Scientist: The target is a DUF3828 domain-containing protein from Enterobacter: MKNILLLLFLFSSSTMAGYSDPIERAVAFNSWYVNQINKDAFPITDSNEIDKYVTASTMKKLRHAQDPRYAEEEFYDADMFLKAQYVGDDWAQNITAVAGDTDPVCVNVYIAFGKKQDHVVIDCMVKENNLWKVQSVSNAEFTRNLAVAN

The starting minibinder has 91 residues: MSELEEAKRKVVNLLLRTIKAKFKSLGIKPPPESELREMLEEHADELLEAQKSDADIVNVELVSPDGKFRFIIIFYNKRKEINVEIEELEQ

Co-folded model of the target and the binder:
């Protein structure tokens, strides 16, 4: 009977659950978001569904920016989450986590769009109410070498 | 609406928004929105072809219906970004 050896392995294999949950959350968010944009939706103001994926502080800032009283009408910009002004035709079916790292603030998830994976953003994932959410998004062009090194 | 018609509508709406913002930033009174939309819709096939091109940078030049403005529309297709330059024309 070798059951004692099996119990010792269970105690010695206390590996931490990795970053799969924030990775899955980042992919799920970008997939949902691209599909919203493809449907000509405005997820920031259309409903509260985006609050499942994005932190409250970020959503407050973005919703405040939609108010015409705060001069956002003179300003057009790339989409805050996609870092793009239009969606590639193959993005909805080709959203991939291609790298990740951790800094003192975030679990950073590198999300590539399209079959060519030539458009990459970095999702700063943080935990809010025990759920991984997007705090901010940056353009990976300035950190490309770091992403490729993984 | 067909996928093609929807794609044309989307590129027209994006460019209309971009052109209006550029006029505002330059402090120039724009043509009526309906005239800008009509111009963009007339050229929607060319604009969509530019947006979907495999080339990294594609330019499209349009002239406003009243002949007062030339628009240089620049598609940066890797970044999925658009820039518009506006030139006032003498009449």
């Amino acid at each position: 009977m070798k059951n004692i050896l099996l119990l010792l392995f269970l105690f010695s294999s206390s590996t931490m659950a990795g970053y799969s949950d924030p990775i899955e959350r980042a992919v799920a968010f970008n997939s949902w978001y691209v599909n919203q944009i493809n449907k000509d939706a405005f997820p920031i103001t259309d409903s509260n569904e985006i609050d499942k994926y994005v932190t409250a502080s970020t959503m407050k800032k973005l919703r405040h920016a939609q108010d015409p009283r705060y001069a956002e009408e003179e300003f057009y910009d790339a989409d805050m989450f996609l870092k793009a002004q239009y969606v590639g035709d193959d993005w909805a079916q080709n959203i991939t986590a291609v790298a990740g790292d951790t800094d003192p603030v975030c679990v950073n998830v590198y999300i590539a769009f399209g079959k060519k994976q030539d458009h990459v953003v970095i999702d700063c994932m943080v935990k809010e109410n025990n759920l991984w959410k997007v705090q901010s998004v940056s353009n990976a062009e300035f950190t490309r070498n770091l992403a490729v090194a993984n | 609406m067909s996928e093609l018609e929807e794609a044309k509508r989307k590129v027209v709406n994006l460019l209309l928004r971009t052109i209006k913002a550029k006029f505002k930033s330059l402090g120039i009174k724009p043509p009526p929105e309906s005239e800008l939309r009509e111009m963009l819709e007339e050229h929607a096939d060319e604009l969509l072809e530019a947006q979907k091109s495999d080339a990294d940078i594609v330019n499209v030049e349009l002239v406003s219906p009243d002949g007062k403005f030339r628009f240089i529309i620049i598609f940066y297709n890797k970044r999925k970004e658009i820039n518009v330059e506006i030139e006032e024309l003498e009449q």

Where do they meet?

Colleague: The binder's first helix faces target N38 and D40, its second helix reaches target Y86 and D89, and its third strand runs along target Q85 and Y86. All structures and binding effects here are computed, not measured. Each step is compared with the reference, the best design so far.

Scientist: The first step makes E6R and T18S in the first helix, where E6 grazes target N38 and T18 grazes target Y76. What happens?

Colleague: It is predicted to bind far better and becomes the reference. R6 forms a salt bridge with target D40, as does binder K10, which gives up its hydrogen bond to target N38. S18 still grazes target Y76. Replacing a negative charge with a positive one near an aspartate probably helps, though neither mutation is isolated.

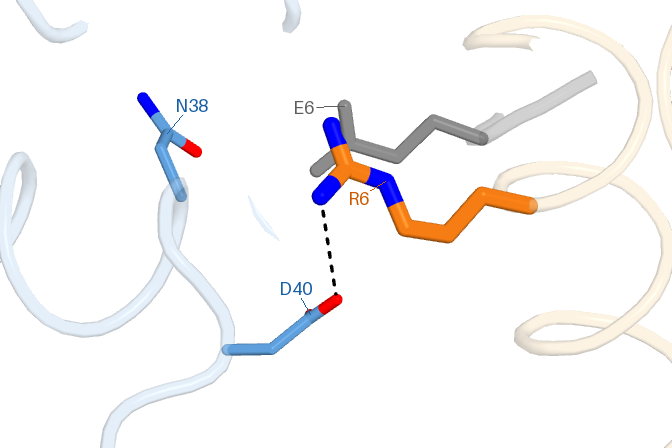
E6R near target N38 and D40, with the old side chain gray, the new one orange and target residues blue. Throughout, dashed lines are the polar contacts of just the one model drawn; some don't hold up in repeat predictions, and the text doesn't count them.

Scientist: Next come A21T and I82L. Binder A21 rests on target Y76, and I82, in the third strand, hydrogen-bonds through its backbone to target Q85.

Colleague: The pair is expected to reduce affinity, so the reference stays. L82 keeps the backbone bond, but T21 leaves target Y76 and only brushes target F75. Threonine may fit that spot less well than alanine.

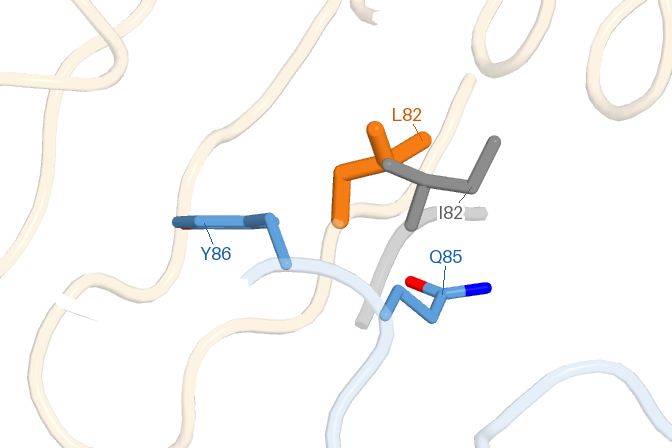
I82L beside target Q85 and Y86.

Scientist: What about R6E, A21K and E81R? R6 pairs with target D40, A21 touches target Y76, and E81, in the third strand, lies against target Q85.

Colleague: That variant is predicted to bind far worse and is dropped. No reliable binding arrangement emerges. Restoring glutamate near target D40 plausibly costs attraction, but the other mutations may contribute.

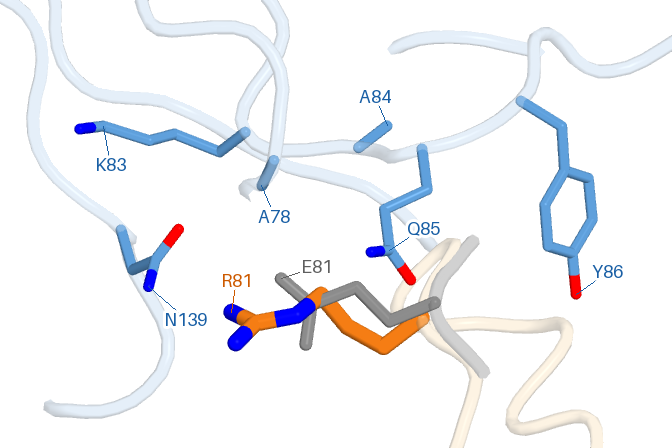
E81R overlaid on the reference pose, near target K83, A84, Q85 and Y86.

Scientist: And R6N with K10M, replacing residues that both form salt bridges with target D40?

Colleague: They are expected to reduce affinity greatly, and the reference stands. The binder's placement becomes uncertain. Both replacements are neutral, so lost charge pairing is the likely cause.

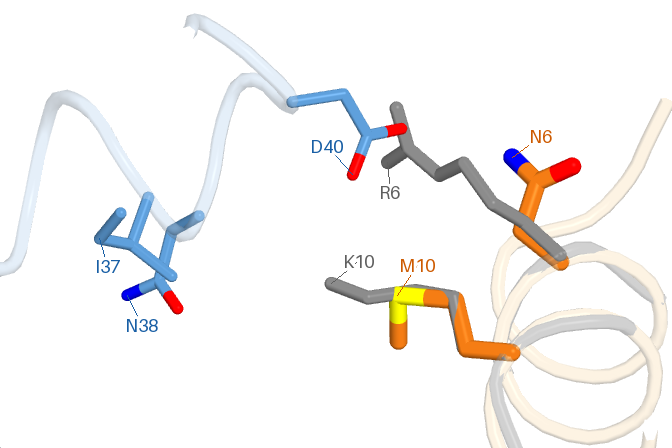
R6N and K10M overlaid on the reference pose, near target I37, N38 and D40.

Scientist: In the second helix, Q51 touches target Y86 and K52 pairs with target D89. How do Q51G and K52Y fare?

Colleague: The design is predicted to bind far worse, with no dependable pose, and is discarded. Glycine offers the tyrosine no side chain and tends to loosen helices, while the bulky Y52 may fit poorly.

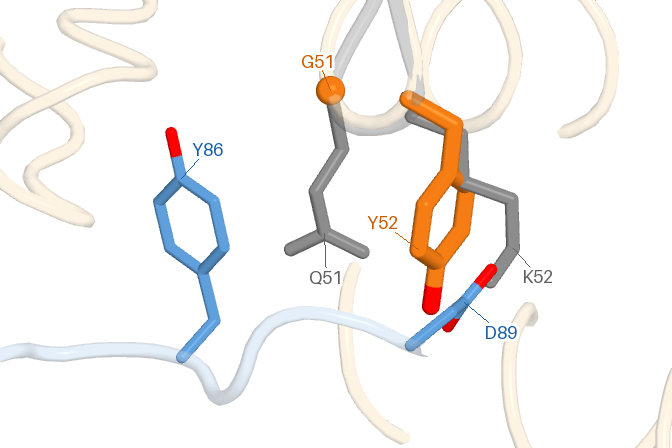
Q51G and K52Y overlaid on the reference pose, beside target Y86 and D89.

Scientist: Now K80E and E81R. K80 nestles against target A84, Y86 and W91, bonding backbone to backbone with target Q85 and Y86. E81 touches target Q85.

Colleague: Swapping these charges is expected to reduce affinity sharply, so neither is kept. The model cannot place the binder confidently. Lysine's long hydrocarbon stem probably suits those aromatic rings better than a shorter, acidic side chain, though E81R confounds the comparison.

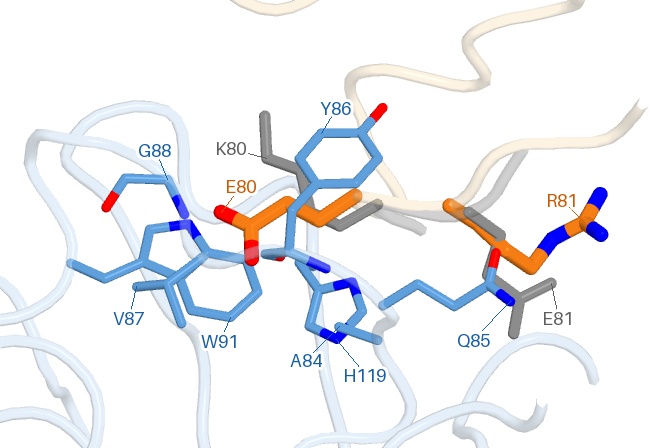
K80E and E81R overlaid on the reference pose, near target A84, Q85, Y86 and W91.

Scientist: What of Q51M and R79Q? Q51 sits against target Y86, and R79, in a loop, skims target K83, A84 and H119.

Colleague: This version is predicted to bind better and takes over as the reference. M51 still contacts target Y86, Q79 also skims target E141, and binder R17 gains a salt bridge with target D77. Methionine may suit the ring better, and glutamine removes a positive charge near target K83; either could matter.

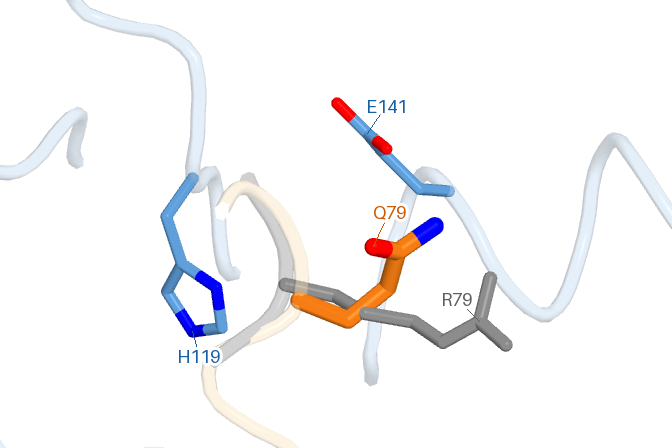
R79Q near target H119 and E141.

Scientist: Then K10R, K29E and K52N. K10 pairs with target D40, K52 with target D89, and loop residue K29 has no lasting target contact.

Colleague: Together they are expected to enhance affinity, and all carry forward. R10 keeps the salt bridge and adds contact with target N38, while binder R6 now hydrogen-bonds to that residue's backbone and touches target K39. N52 stays against target D89 without a salt bridge, and E29 makes no steady contact. Arginine's broad, hydrogen-bonding tip may explain the gain.

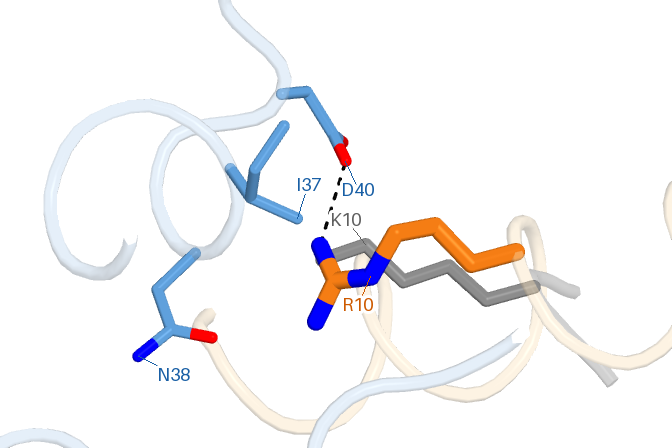
K10R near target I37, N38 and D40.

Scientist: How about L4E, V11A and I82V? L4 and V11, in the first helix, have no persistent target contact. I82 bonds to target Q85 and here also touches target Y86.

Colleague: The result is predicted to bind better and is the new reference. V82 retains the backbone bond but loses the tyrosine contact, and E4 and A11 remain off the interface. The contacts don't explain the improvement.

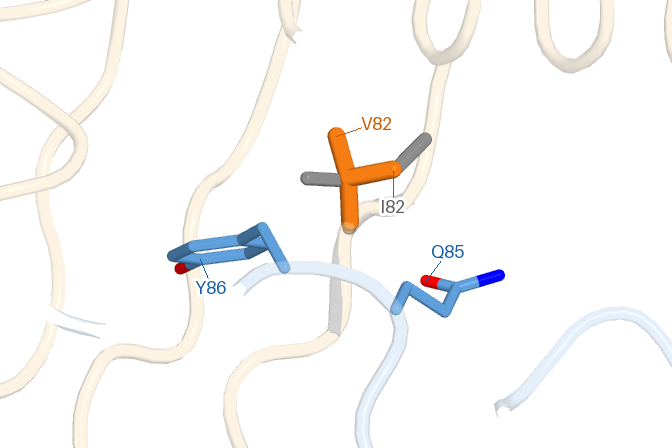
I82V beside target Q85 and Y86.

Scientist: Suppose we make R10K, Q79R and V82I. R10 now bonds to the backbone of target I37 and N38 and pairs with target D40. Q79 touches target T143, and V82 bonds to target Q85.

Colleague: These reversions are expected to reduce affinity greatly and are not adopted. K10 keeps the target I37 bond but loses the salt bridge, and both it and R6 lose their bonds to target N38. R79 leaves target T143, while I82 regains target Y86. The thinner network around target N38 is a plausible cause.

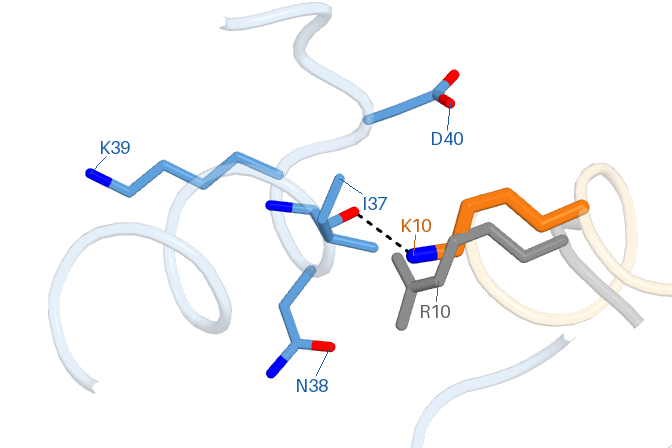
R10K near target I37, N38, K39 and D40.

Scientist: Consider F75W, N77G and E81R. Binder F75, in the second strand, leans on target Y86, loop residue N77 hydrogen-bonds to that tyrosine, and E81 touches target Q85.

Colleague: This combination is predicted to bind far worse and is set aside. Its pose is uncertain. Tryptophan may crowd the tyrosine, and glycine has no side chain to bond with. E81R again accompanies a large loss, but never appears alone.

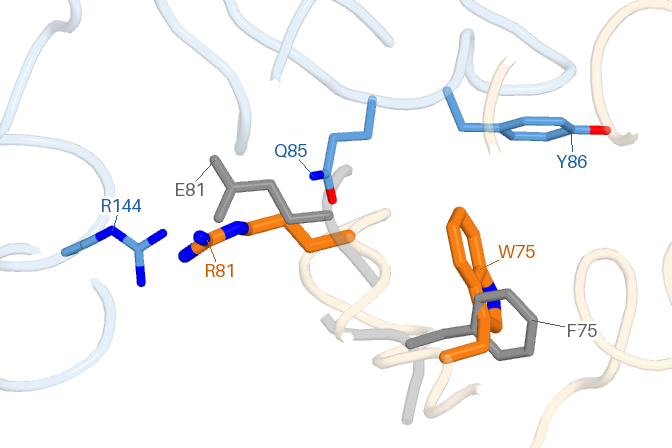
F75W and E81R near target Q85, Y86 and R144.

Scientist: And E3K, R6K and K80R? Binder E3 grazes target N38, R6 engages target N38, K39 and D40, and K80 lies against target A84, Y86 and W91.

Colleague: Predicted binding is about the same, so the reference holds. K3 has no steady contact, and K6 touches only target D40. R80 adds target V87 and H119 but loses the backbone bond to target Y86. Gains and losses may cancel, or long, positive side chains may simply suffice at 6 and 80.

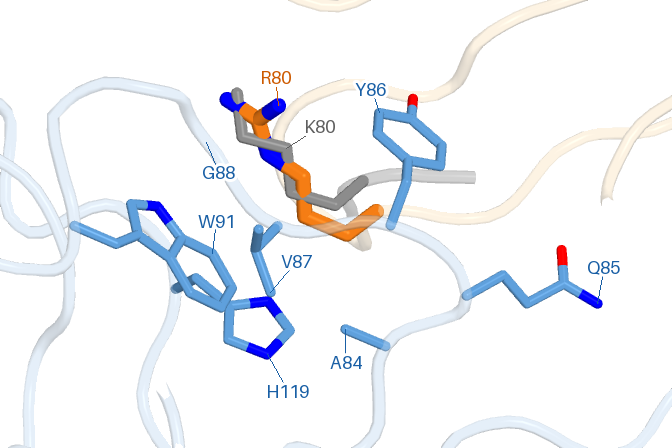
K80R near target A84, Y86, V87, W91 and H119.

Scientist: What if R6K comes with E81P? R6 still meets target N38 through D40, and E81 meets target Q85.

Colleague: That is expected to reduce affinity markedly, with no trustworthy pose, and is not retained. Since R6K was tolerated in the previous combination, proline is the likelier cause. It lacks a backbone NH and could distort the strand that pairs with the target.

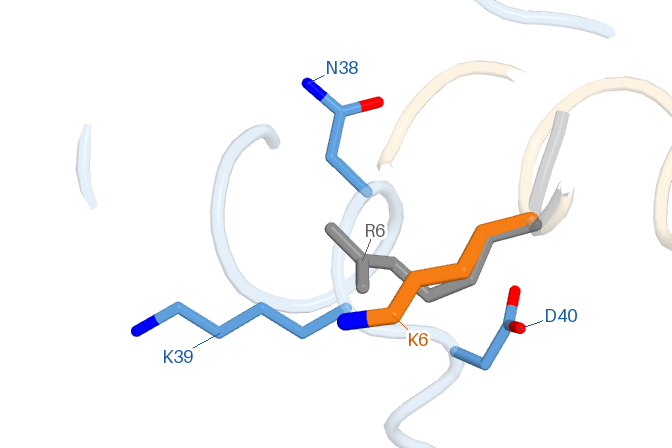
R6K overlaid on the reference pose, near target N38, K39 and D40.

Scientist: Take R10L, D54E and K78E. R10 engages target I37, N38 and D40. In the binder's loops, D54 bonds through its backbone to target K116, and K78 does so to target H119 while touching target D118.

Colleague: The variant is predicted to bind far worse, leaving the reference unchanged. No convincing complex forms in the model. Leucine cannot reproduce arginine's polar bonds, and E78 may repel target D118.

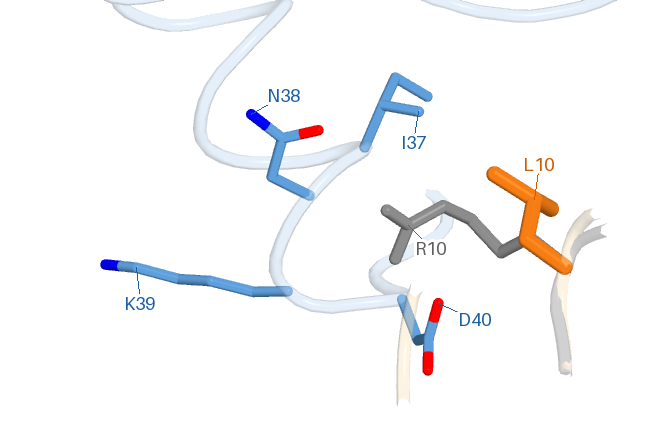
R10L overlaid on the reference pose, near target I37, N38, K39 and D40.

Scientist: How do E3H and M51W do? E3 brushes target N38, and M51 rests on target Y86.

Colleague: They are expected to reduce affinity substantially and are left behind. The binder's position is unresolved. Because E3 is peripheral, I suspect rigid tryptophan fails to fit where flexible methionine does.

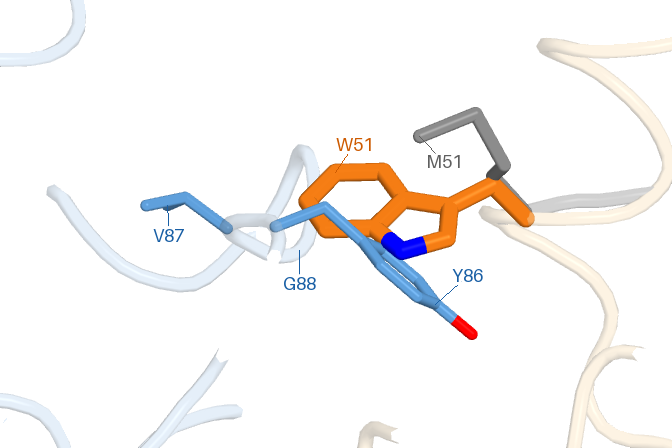
M51W overlaid on the reference pose, beside target Y86, V87 and G88.

Scientist: What about R9Q, R10F and L14P in the first helix? Both arginines pair with target D40, and L14 touches target Q85 and Y86.

Colleague: This design is predicted to bind far worse, lacks a credible pose and is dropped. Both salt-bridging charges are gone, and proline probably disrupts the helix.

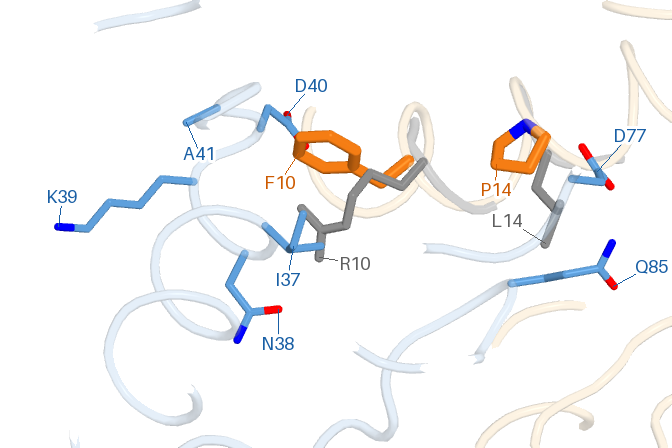
R9Q's companion mutations, R10F and L14P, overlaid on the reference pose near target N38, D40 and Q85.

Scientist: Which design comes out best?

Colleague: The reference from the ninth step, which is predicted to bind far better than the start, with a confidently modelled interface. It carries L4E, E6R, K10R, V11A, T18S, K29E, Q51M, K52N, R79Q and I82V: MSEEERAKRRAVNLLLRSIKAKFKSLGIEPPPESELREMLEEHADELLEAMNSDADIVNVELVSPDGKFRFIIIFYNKQKEVNVEIEELEQ

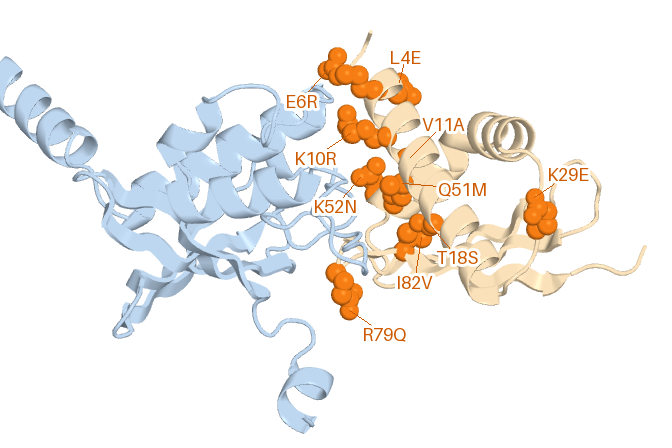
The final complex, with the target pale blue, the binder pale orange and mutated side chains as orange spheres.

Scientist: So what does this target want from a binder?

Colleague: The predictions favor positive side chains at binder positions 6, 9 and 10, facing target D40, with arginine at 10 also bonding to the backbone of target I37 and N38. Around target Y86 they favor moderately sized hydrophobic residues, binder L14, M51 and F75, plus a hydrogen bond from binder N77. Binder positions 80 to 82 should remain a regular strand along target Q85 and Y86, with lysine or arginine at 80 reaching target W91.

They disfavor removing the positive charges near target D40, glycine or tryptophan at binder 51, acidic residues at 78 or 80, arginine at 81, and proline in the contacting helix or strand. Every step combines mutations, so each single-position preference remains an inference.